Mutations at the interface of a minibinder and a Helicobacter pylori enzyme

The target is nucleoside triphosphate pyrophosphatase from Helicobacter pylori, and the binder is a minibinder of 63 residues.

Target sequence: MELILGSQSSARANLLKEHGIKFEQKALYFDEESLKTTDPREFVYLACKGKLEKAKELLANNCAIVVADSVVSVGNRMQRKAKNKREALEFLKRQNGNEIEVLTCSALISPVLEWLDLSVFRARLKAFDCSEIEKYLESGLWQGSAGCVRLEDFHKPYIKSSSKNLSVGLGLNVEGLLGALKLGVKLSLL

Starting binder sequence: MTLEEALAEMRRQVAELVAEFAAYAASLSDGGDSINELVVNMPYVDRQFSPRWRAEQARLGRQ

Co-folded model of the target and the binder:
Amino acid sequence: MELILGSQSSARANLLKEHGIKFEQKALYFDEESLKTTDPREFVYLACKGKLEKAKELLANNCAIVVADSVVSVGNRMQRKAKNKREALEFLKRQNGNEIEVLTCSALISPVLEWLDLSVFRARLKAFDCSEIEKYLESGLWQGSAGCVRLEDFHKPYIKSSSKNLSVGLGLNVEGLLGALKLGVKLSLL
Amino acid sequence: MTLEEALAEMRRQVAELVAEFAAYAASLSDGGDSINELVVNMPYVDRQFSPRWRAEQARLGRQ
Repeated sequence: MELILGSQSSARANLLKEHGIKFEQKALYFDEESLKTTDPREFVYLACKGKLEKAKELLANNCAIVVADSVVSVGNRMQRKAKNKREALEFLKRQNGNEIEVLTCSALISPVLEWLDLSVFRARLKAFDCSEIEKYLESGLWQGSAGCVRLEDFHKPYIKSSSKNLSVGLGLNVEGLLGALKLGVKLSLL
Repeated sequence: MTLEEALAEMRRQVAELVAEFAAYAASLSDGGDSINELVVNMPYVDRQFSPRWRAEQARLGRQ
């Protein structure tokens, strides 16, 4: 059975690679602007559901498709992908020395199952170095990441404490996905 | 064995596998606002298994 990652995220692709999961990566379009909620949990759930429904249109007999969506929450306020440097700076200022949540909804569709998981990664952050904020903004690496959060680089030295589910913070519940893939194999052998 | 008996045994085996997955998924949970939903797409099996639903049945002493 072939696995398709319905996401252009390099972080999600890297998570699959690091876990030895073979896959093809394909773009999958869902209009997130059609969602009218400002609640982070509701937003990410509905976005993931929407992507899952789009994935069903692409499903073939010998394939499974994984989709995901992530948002950041700081003080219950949602941070999506920043539109420009000004918004990126505003996001980082709210995160500064604060607790953040990365909410990731992950879903798998195959001929034998549909799985959806919403999980939350939590971290308390140290104060950011102001010169490092400017370097980060100029680098452009913040683009495409929910809340400009990059736990693998810019944010890494500032994590004071966190929950253990780092993969969720990186954008995909890959441990849950592995369980769902194994279930799919077992169901297929019945 | 009849077709009905074979289907009943298959439903039992599916329920076991789903329960195993539900326990695994629970072991990964952060305990907060997590959601874990599962639908099995086999035409001869109940298509709406949920780890949350299964956990509630266990809490209520149901199978």

The structures and the binding outcomes here are all computed by a model; none is measured.

What happens when the binder gets tryptophan in place of Leu17, tyrosine in place of Glu37 and isoleucine in place of Asn41? In the starting design, the current lead, Leu17 on the first helix touches the target's Lys186. Glu37 on the strand hydrogen-bonds to the target's Tyr45, and Asn41, in the loop after the strand, pairs backbone to backbone with the target's Val112. The mutant is predicted to bind worse, and the lead stays. Trp17 reaches more of the target, adding Leu187 and Leu190, but Tyr37 trades the Tyr45 hydrogen bond for ones to the target's Lys49 and Glu114. Losing the acid's bond to Tyr45 may be part of the cost.

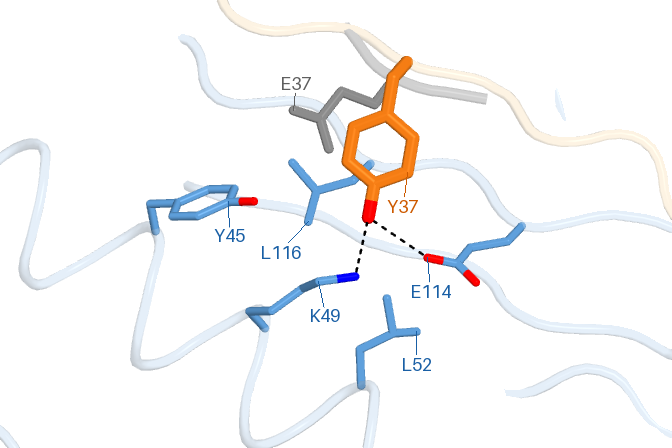
Tyrosine in place of Glu37, near the target's Tyr45, Lys49, Leu52, Glu114 and Leu116; the old side chain is gray, the new one orange and the target's residues blue. Here and below, any dashes link polar atoms that lie close in one sampled model; the description keeps to bonds found in a majority of the models.

Does the current lead need the charge of Glu20? This mutant has glutamine in place of Glu20, asparagine in place of Ser34 and lysine in place of Met42. Glu20, on the first helix, forms a salt bridge with the target's Lys186; Ser34, in the loop before the strand, makes only slight contact, and Met42 none that lasts. Computed binding stays about level, so the lead is kept. Gln20 loses the salt bridge, while the Lys42 side chain gains hydrogen bonds to the target's backbone at Leu187 and Leu190. These changes plausibly offset each other.

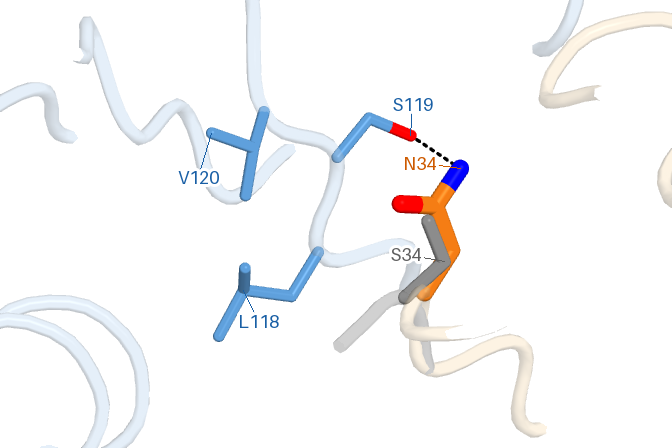
Asparagine in place of Ser34, near the target's Leu118, Ser119 and Val120.

How much freedom does the strand allow? Take valine in place of Ile35, glutamine in place of Asn36, and methionine in place of both Leu38 and Val40. Ile35 touches the target's Arg41, Tyr45 and Leu118; Asn36 hydrogen-bonds to its Asp117; Leu38 touches Trp115 and Leu183, and Val40 touches Leu187. The mutations are predicted to destabilize the complex badly, and none is kept. Val35 keeps only its backbone pairing with Leu118, Gln36 bonds to Trp115 instead of Asp117, and Met38 no longer touches Trp115. The smaller valine probably leaves the Tyr45 surface poorly covered.

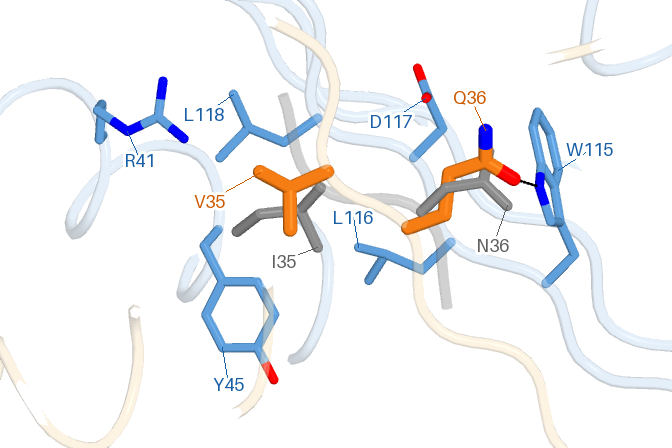
Valine in place of Ile35 and glutamine in place of Asn36, near the target's Arg41, Tyr45, Trp115, Leu116, Asp117 and Leu118.

Can the binder do with less side chain? Here alanine stands in place of Leu28, which touches the target's Glu175 from the first helix. Aspartate stands in place of Ser34, and also in place of Glu37, the partner of Tyr45. The result is a large predicted loss, and the lead is unchanged. Ala28 touches nothing, and Asp37 keeps its backbone pairing with Leu116 but not the bond to Tyr45. Aspartate has glutamate's charge on a shorter side chain, so reach seems to matter here.

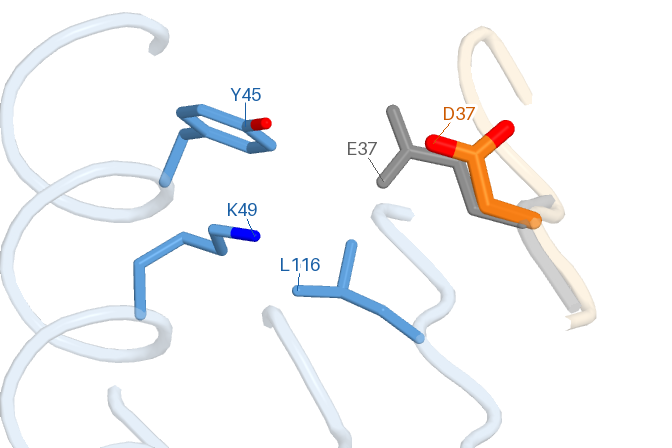
Aspartate in place of Glu37, near the target's Tyr45, Lys49 and Leu116.

Would bulk on the first helix help? The next mutant has phenylalanine in place of Val14, tryptophan in place of Val18, serine in place of Asp30 and methionine in place of Asn41. Val14 touches the target's Leu187, Val18 and Asp30 only graze Leu183 and Asn165, and Asn41 lies against Val112. Computed binding goes down sharply, leaving the lead as it was. The model finds no placement it trusts, so new contacts cannot be read. The two large aromatics may simply be too big for their places.

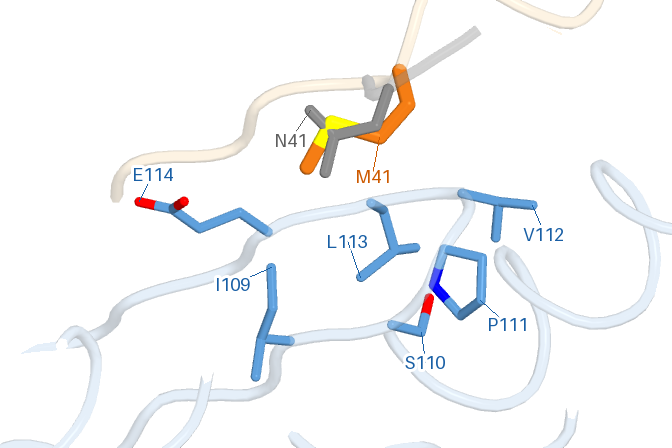
Methionine in place of Asn41, near the target's Ile109, Ser110, Pro111, Val112, Leu113 and Glu114.

What if polar groups enter the helix face? Consider arginine in place of Leu17, glutamine in place of Phe21, tyrosine in place of Leu28 and leucine in place of Val40. Phe21 touches the target's Trp115, Gly179, Ala180 and Leu183; Leu17 meets Lys186, Leu28 meets Glu175 and Val40 meets Leu187. The mutant is expected to reduce affinity greatly and is dropped. Again the pose is too uncertain to give contacts. Arginine beside Lys186 would set like charges together, a plausible part of the problem.

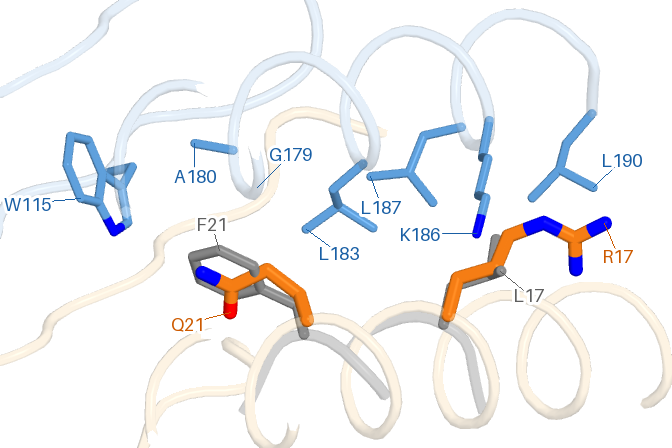
Glutamine in place of Phe21 and arginine in place of Leu17, near the target's Trp115, Gly179, Ala180, Leu183, Lys186, Leu187 and Leu190.

Is a ring at position 21 enough? Histidine in place of Phe21 tests this, along with threonine in place of Val14, tryptophan in place of Leu38 and leucine in place of Val40. The old residues meet the target's Trp115 and Leu183 (Phe21 and Leu38) and Leu187 (Val14 and Val40). The complex is predicted to be strongly destabilized, and the lead stands. No reliable arrangement emerges. Histidine is aromatic but polar, which probably suits these mostly nonpolar neighbors less well.

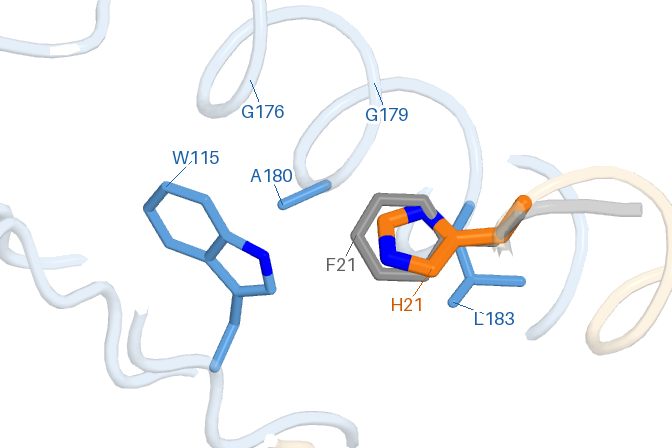
Histidine in place of Phe21, near the target's Trp115, Gly176, Gly179, Ala180 and Leu183.

Can longer polar side chains help at the edge? This mutant has glutamine in place of Ala25, glutamate in place of Asp30, leucine in place of Ile35 and lysine in place of Arg52. Ala25 and Arg52 touch nothing, Asp30 grazes the target's Asn165, and Ile35 covers Arg41, Tyr45 and Leu118. It is predicted to bind better, and all four mutations carry forward as the current lead. The Gln25 side chain touches Trp115 and hydrogen-bonds to the backbone of Gly176. Glu30 reaches Ser163, Lys164 and Asn165, and Leu35 keeps Tyr45. Glutamate's negative charge plausibly suits Lys164, though the mutations are not separated.

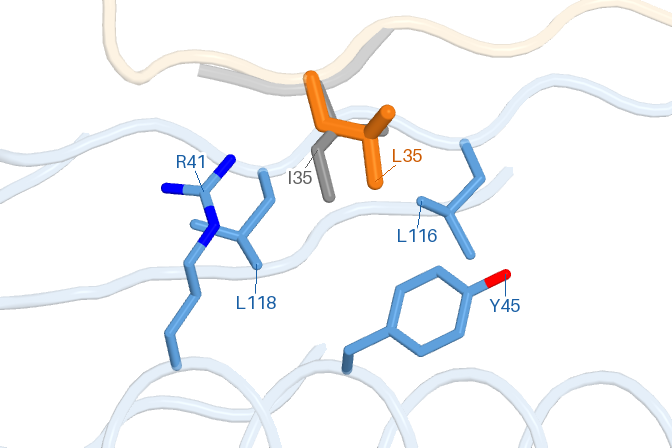
Leucine in place of Ile35, near the target's Arg41, Tyr45, Leu116 and Leu118.

What does the new lead lose with glycine in place of Gln25, phenylalanine in place of Leu28 and leucine in place of Val39? Gln25 has the contacts just described, Leu28 touches the target's Glu175, and Val39 on the strand pairs backbone to backbone with its Glu114. A large predicted loss follows, and the lead holds. Phe28 and Leu39 keep those contacts, but Gly25 makes none. Glycine also tends to loosen a helix, which may contribute; the contacts alone do not account for so large a drop.

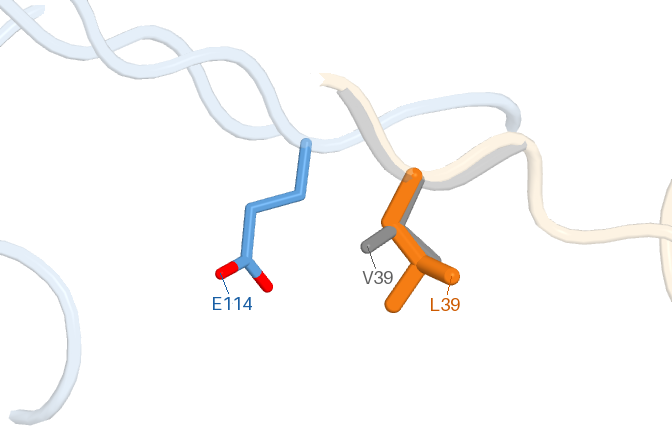
Leucine in place of Val39, near the target's Glu114.

Does the strand welcome large aromatics? Try tryptophan in place of both Leu35 and Asn36, with glutamate in place of Gln13. Leu35 touches the target's Tyr45, Asn36 hydrogen-bonds to Trp115 and Asp117, and Gln13 on the first helix touches Leu190. Binding is predicted to be worse, so the lead does not change. Trp35 still meets Tyr45 and Glu13 still meets Leu190, while Trp36 touches Trp115 and Asp117 without hydrogen-bonding to either. Losing those polar links is a likely cost.

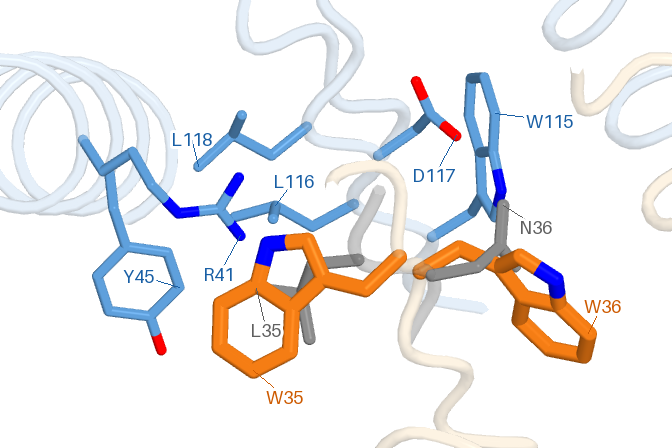
Tryptophan in place of Leu35 and Asn36, near the target's Arg41, Tyr45, Trp115, Leu116, Asp117 and Leu118.

Could glutamine serve widely? Here it stands in place of Met10, Leu35 and Asn41, with phenylalanine in place of Leu17. Met10 touches the target's Leu190, Leu17 touches Lys186 and Leu190, and Leu35 touches Tyr45. Asn41 adds a side-chain hydrogen bond to the backbone of Pro111. The mutant is expected to reduce affinity, and the lead remains. Phe17 keeps its contacts, but Gln10 barely meets Leu190, Gln35 leaves Tyr45 and Gln41 loses the Pro111 bond. Polar glutamine seems a poor stand-in for nonpolar residues at 10 and 35.

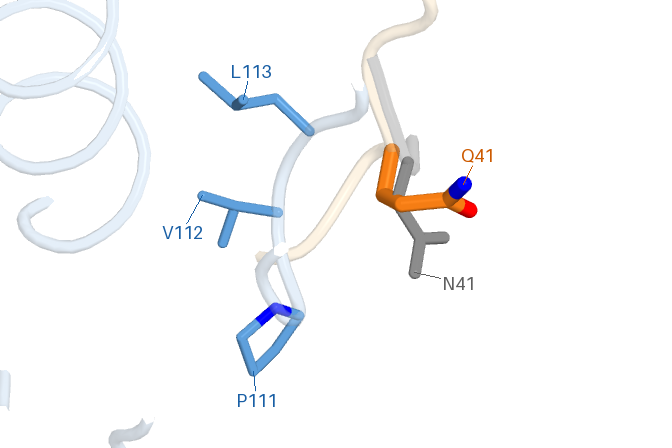
Glutamine in place of Asn41, near the target's Pro111, Val112 and Leu113.

What of tyrosine in place of Phe21, glutamate in place of Leu28 and alanine in place of Leu35? The residues replaced cover, in turn, the target's Trp115 to Leu183 surface, Glu175 and Tyr45. The complex is predicted to be far less stable, and the lead is retained. With no dependable pose, the contacts stay unknown. A glutamate at 28 would face the target's Glu175, and like charges repel, which may explain some of the loss.

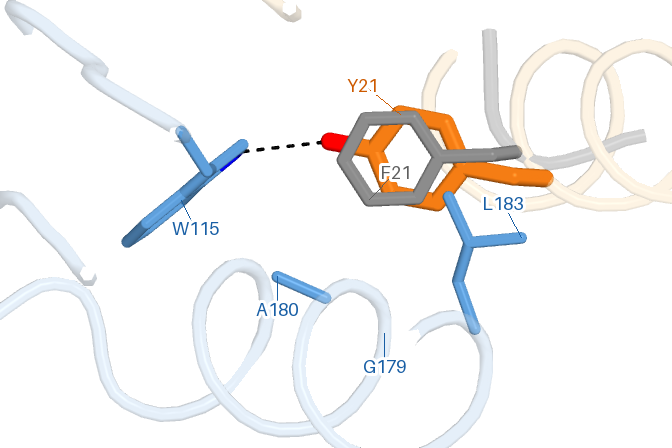
Tyrosine in place of Phe21, near the target's Trp115, Gly179, Ala180 and Leu183.

Is the polar edge open to other chemistry? This mutant carries phenylalanine in place of Gln25, valine in place of Glu30 and lysine in place of Asp33. Gln25 meets the target's Trp115 and Gly176, and Glu30 meets Ser163, Lys164 and Asn165. Asp33, in the loop, forms a salt bridge with Arg122 and a hydrogen bond from its backbone to Arg41. Computed binding goes down by a wide margin; the lead is untouched. The binder's position is unresolved, but lysine near two arginines would probably be repelled.

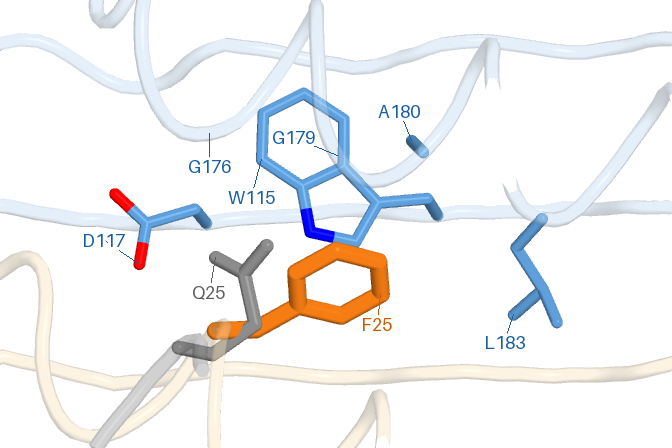
Phenylalanine in place of Gln25, near the target's Trp115, Asp117, Gly176, Gly179, Ala180 and Leu183.

How does the first helix take glycine in place of Leu17, aspartate in place of Glu20 and proline in place of Phe21, with asparagine in place of Gln48 on the second helix? Leu17 and Glu20 both engage the target's Lys186, Phe21 covers Trp115 and its neighbors, and Gln48 only brushes Leu189 and Leu190. There is a large predicted loss, and the lead persists. No trustworthy pose results. Proline commonly breaks helices, so the binder's own fold may suffer.

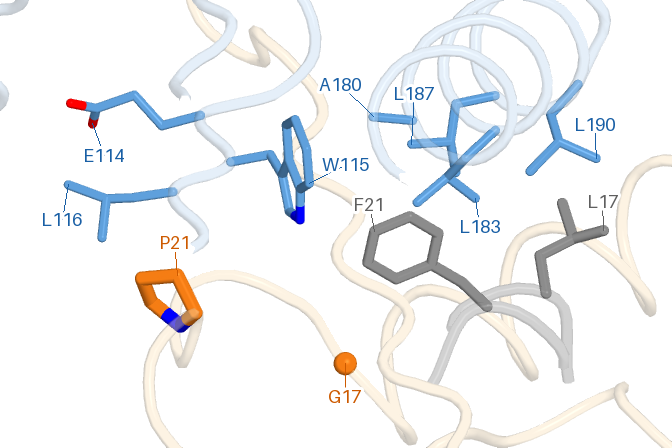
Proline in place of Phe21 and glycine in place of Leu17, laid onto the earlier design's pose, near the target's Glu114, Trp115, Leu116, Ala180, Leu183, Leu187 and Leu190.

What can phenylalanine do in place of Met10, with aspartate in place of Ser29 and arginine in place of Pro51? Met10 touches the target's Leu190; the other two touch nothing. The mutant is predicted to bind better, and its three mutations join the current lead. Phe10 still meets Leu190, Asp29 and Arg51 remain clear of the target, and the unchanged Ser34 gains a hydrogen bond to Ser119. The contacts explain little of the gain, and no single mutation can be credited.

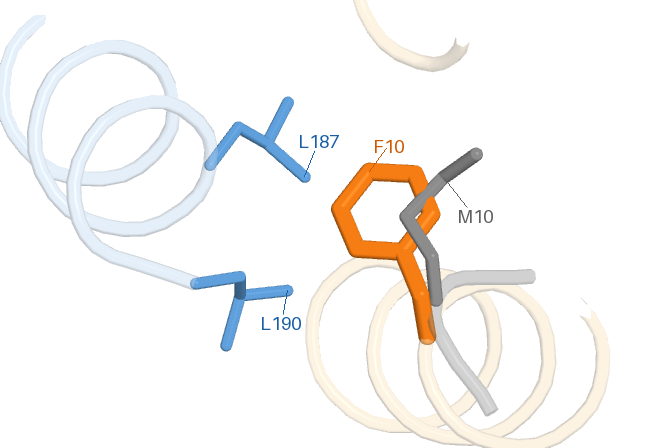
Phenylalanine in place of Met10, near the target's Leu187 and Leu190.

Which of the lead's contacts can be trimmed? The mutant has leucine in place of Phe10, valine in place of Gln25, alanine in place of Glu30 and serine in place of Asn36. These residues meet, in turn, the target's Leu190; Trp115 and Gly176; Ser163, Lys164 and Asn165; and Trp115 and Asp117. Computed binding is essentially unchanged, so the lead stays. Leu10 keeps Leu190 and Ser36 keeps the bond to Trp115, while Val25 and Ala30 make only faint contact. The polar contacts at 25 and 30 may therefore matter less than they appear to, unless another mutation compensates.

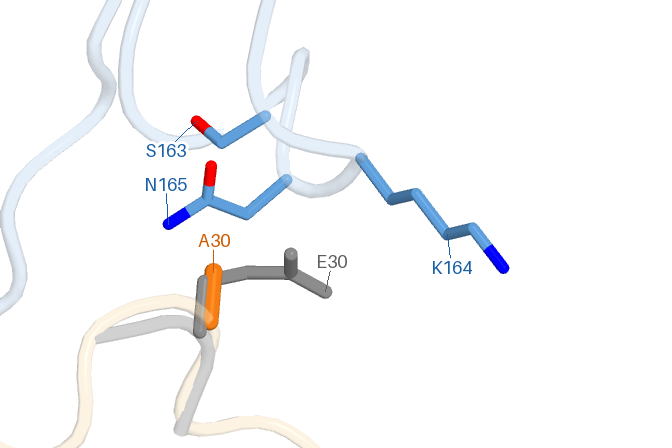
Alanine in place of Glu30, near the target's Ser163, Lys164 and Asn165.

The best design overall is therefore the lead with Phe10, Gln25, Asp29, Glu30, Leu35, Arg51 and Lys52, predicted to bind far better than the start.

Final binder sequence: MTLEEALAEFRRQVAELVAEFAAYQASLDEGGDSLNELVVNMPYVDRQFSRKWRAEQARLGRQ

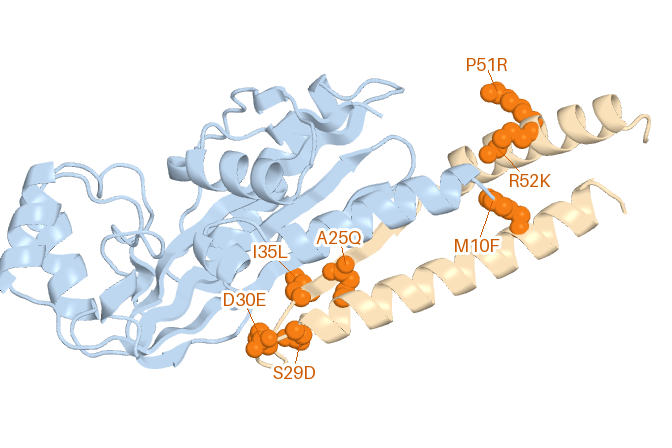
The whole final complex, with the target pale blue, the binder pale orange and the side chains that differ from the start as orange spheres.

What, then, does this target want from a binder? The predictions favor a nonpolar face on the first helix: phenylalanine at 21 against the target's Trp115, Gly179, Ala180 and Leu183, leucine at 17 and 28, valine at 14, and a nonpolar residue at 10 near Leu190. On the strand they favor leucine or isoleucine at 35 beside Tyr45, glutamate at 37 to hydrogen-bond with Tyr45, and asparagine at 36, where serine also seems tolerable. Asparagine at 41 suits the Pro111 and Val112 edge, and aspartate at 33 suits Arg41 and Arg122. Glutamine at 25 and glutamate at 30 accompany a gain but look replaceable. Best avoided are proline or glycine within the first helix, polar residues at 21, positive charge at 33 and negative charge at 28. Most of these mutations were tried in groups, so each lesson is a lead to test, not a settled rule.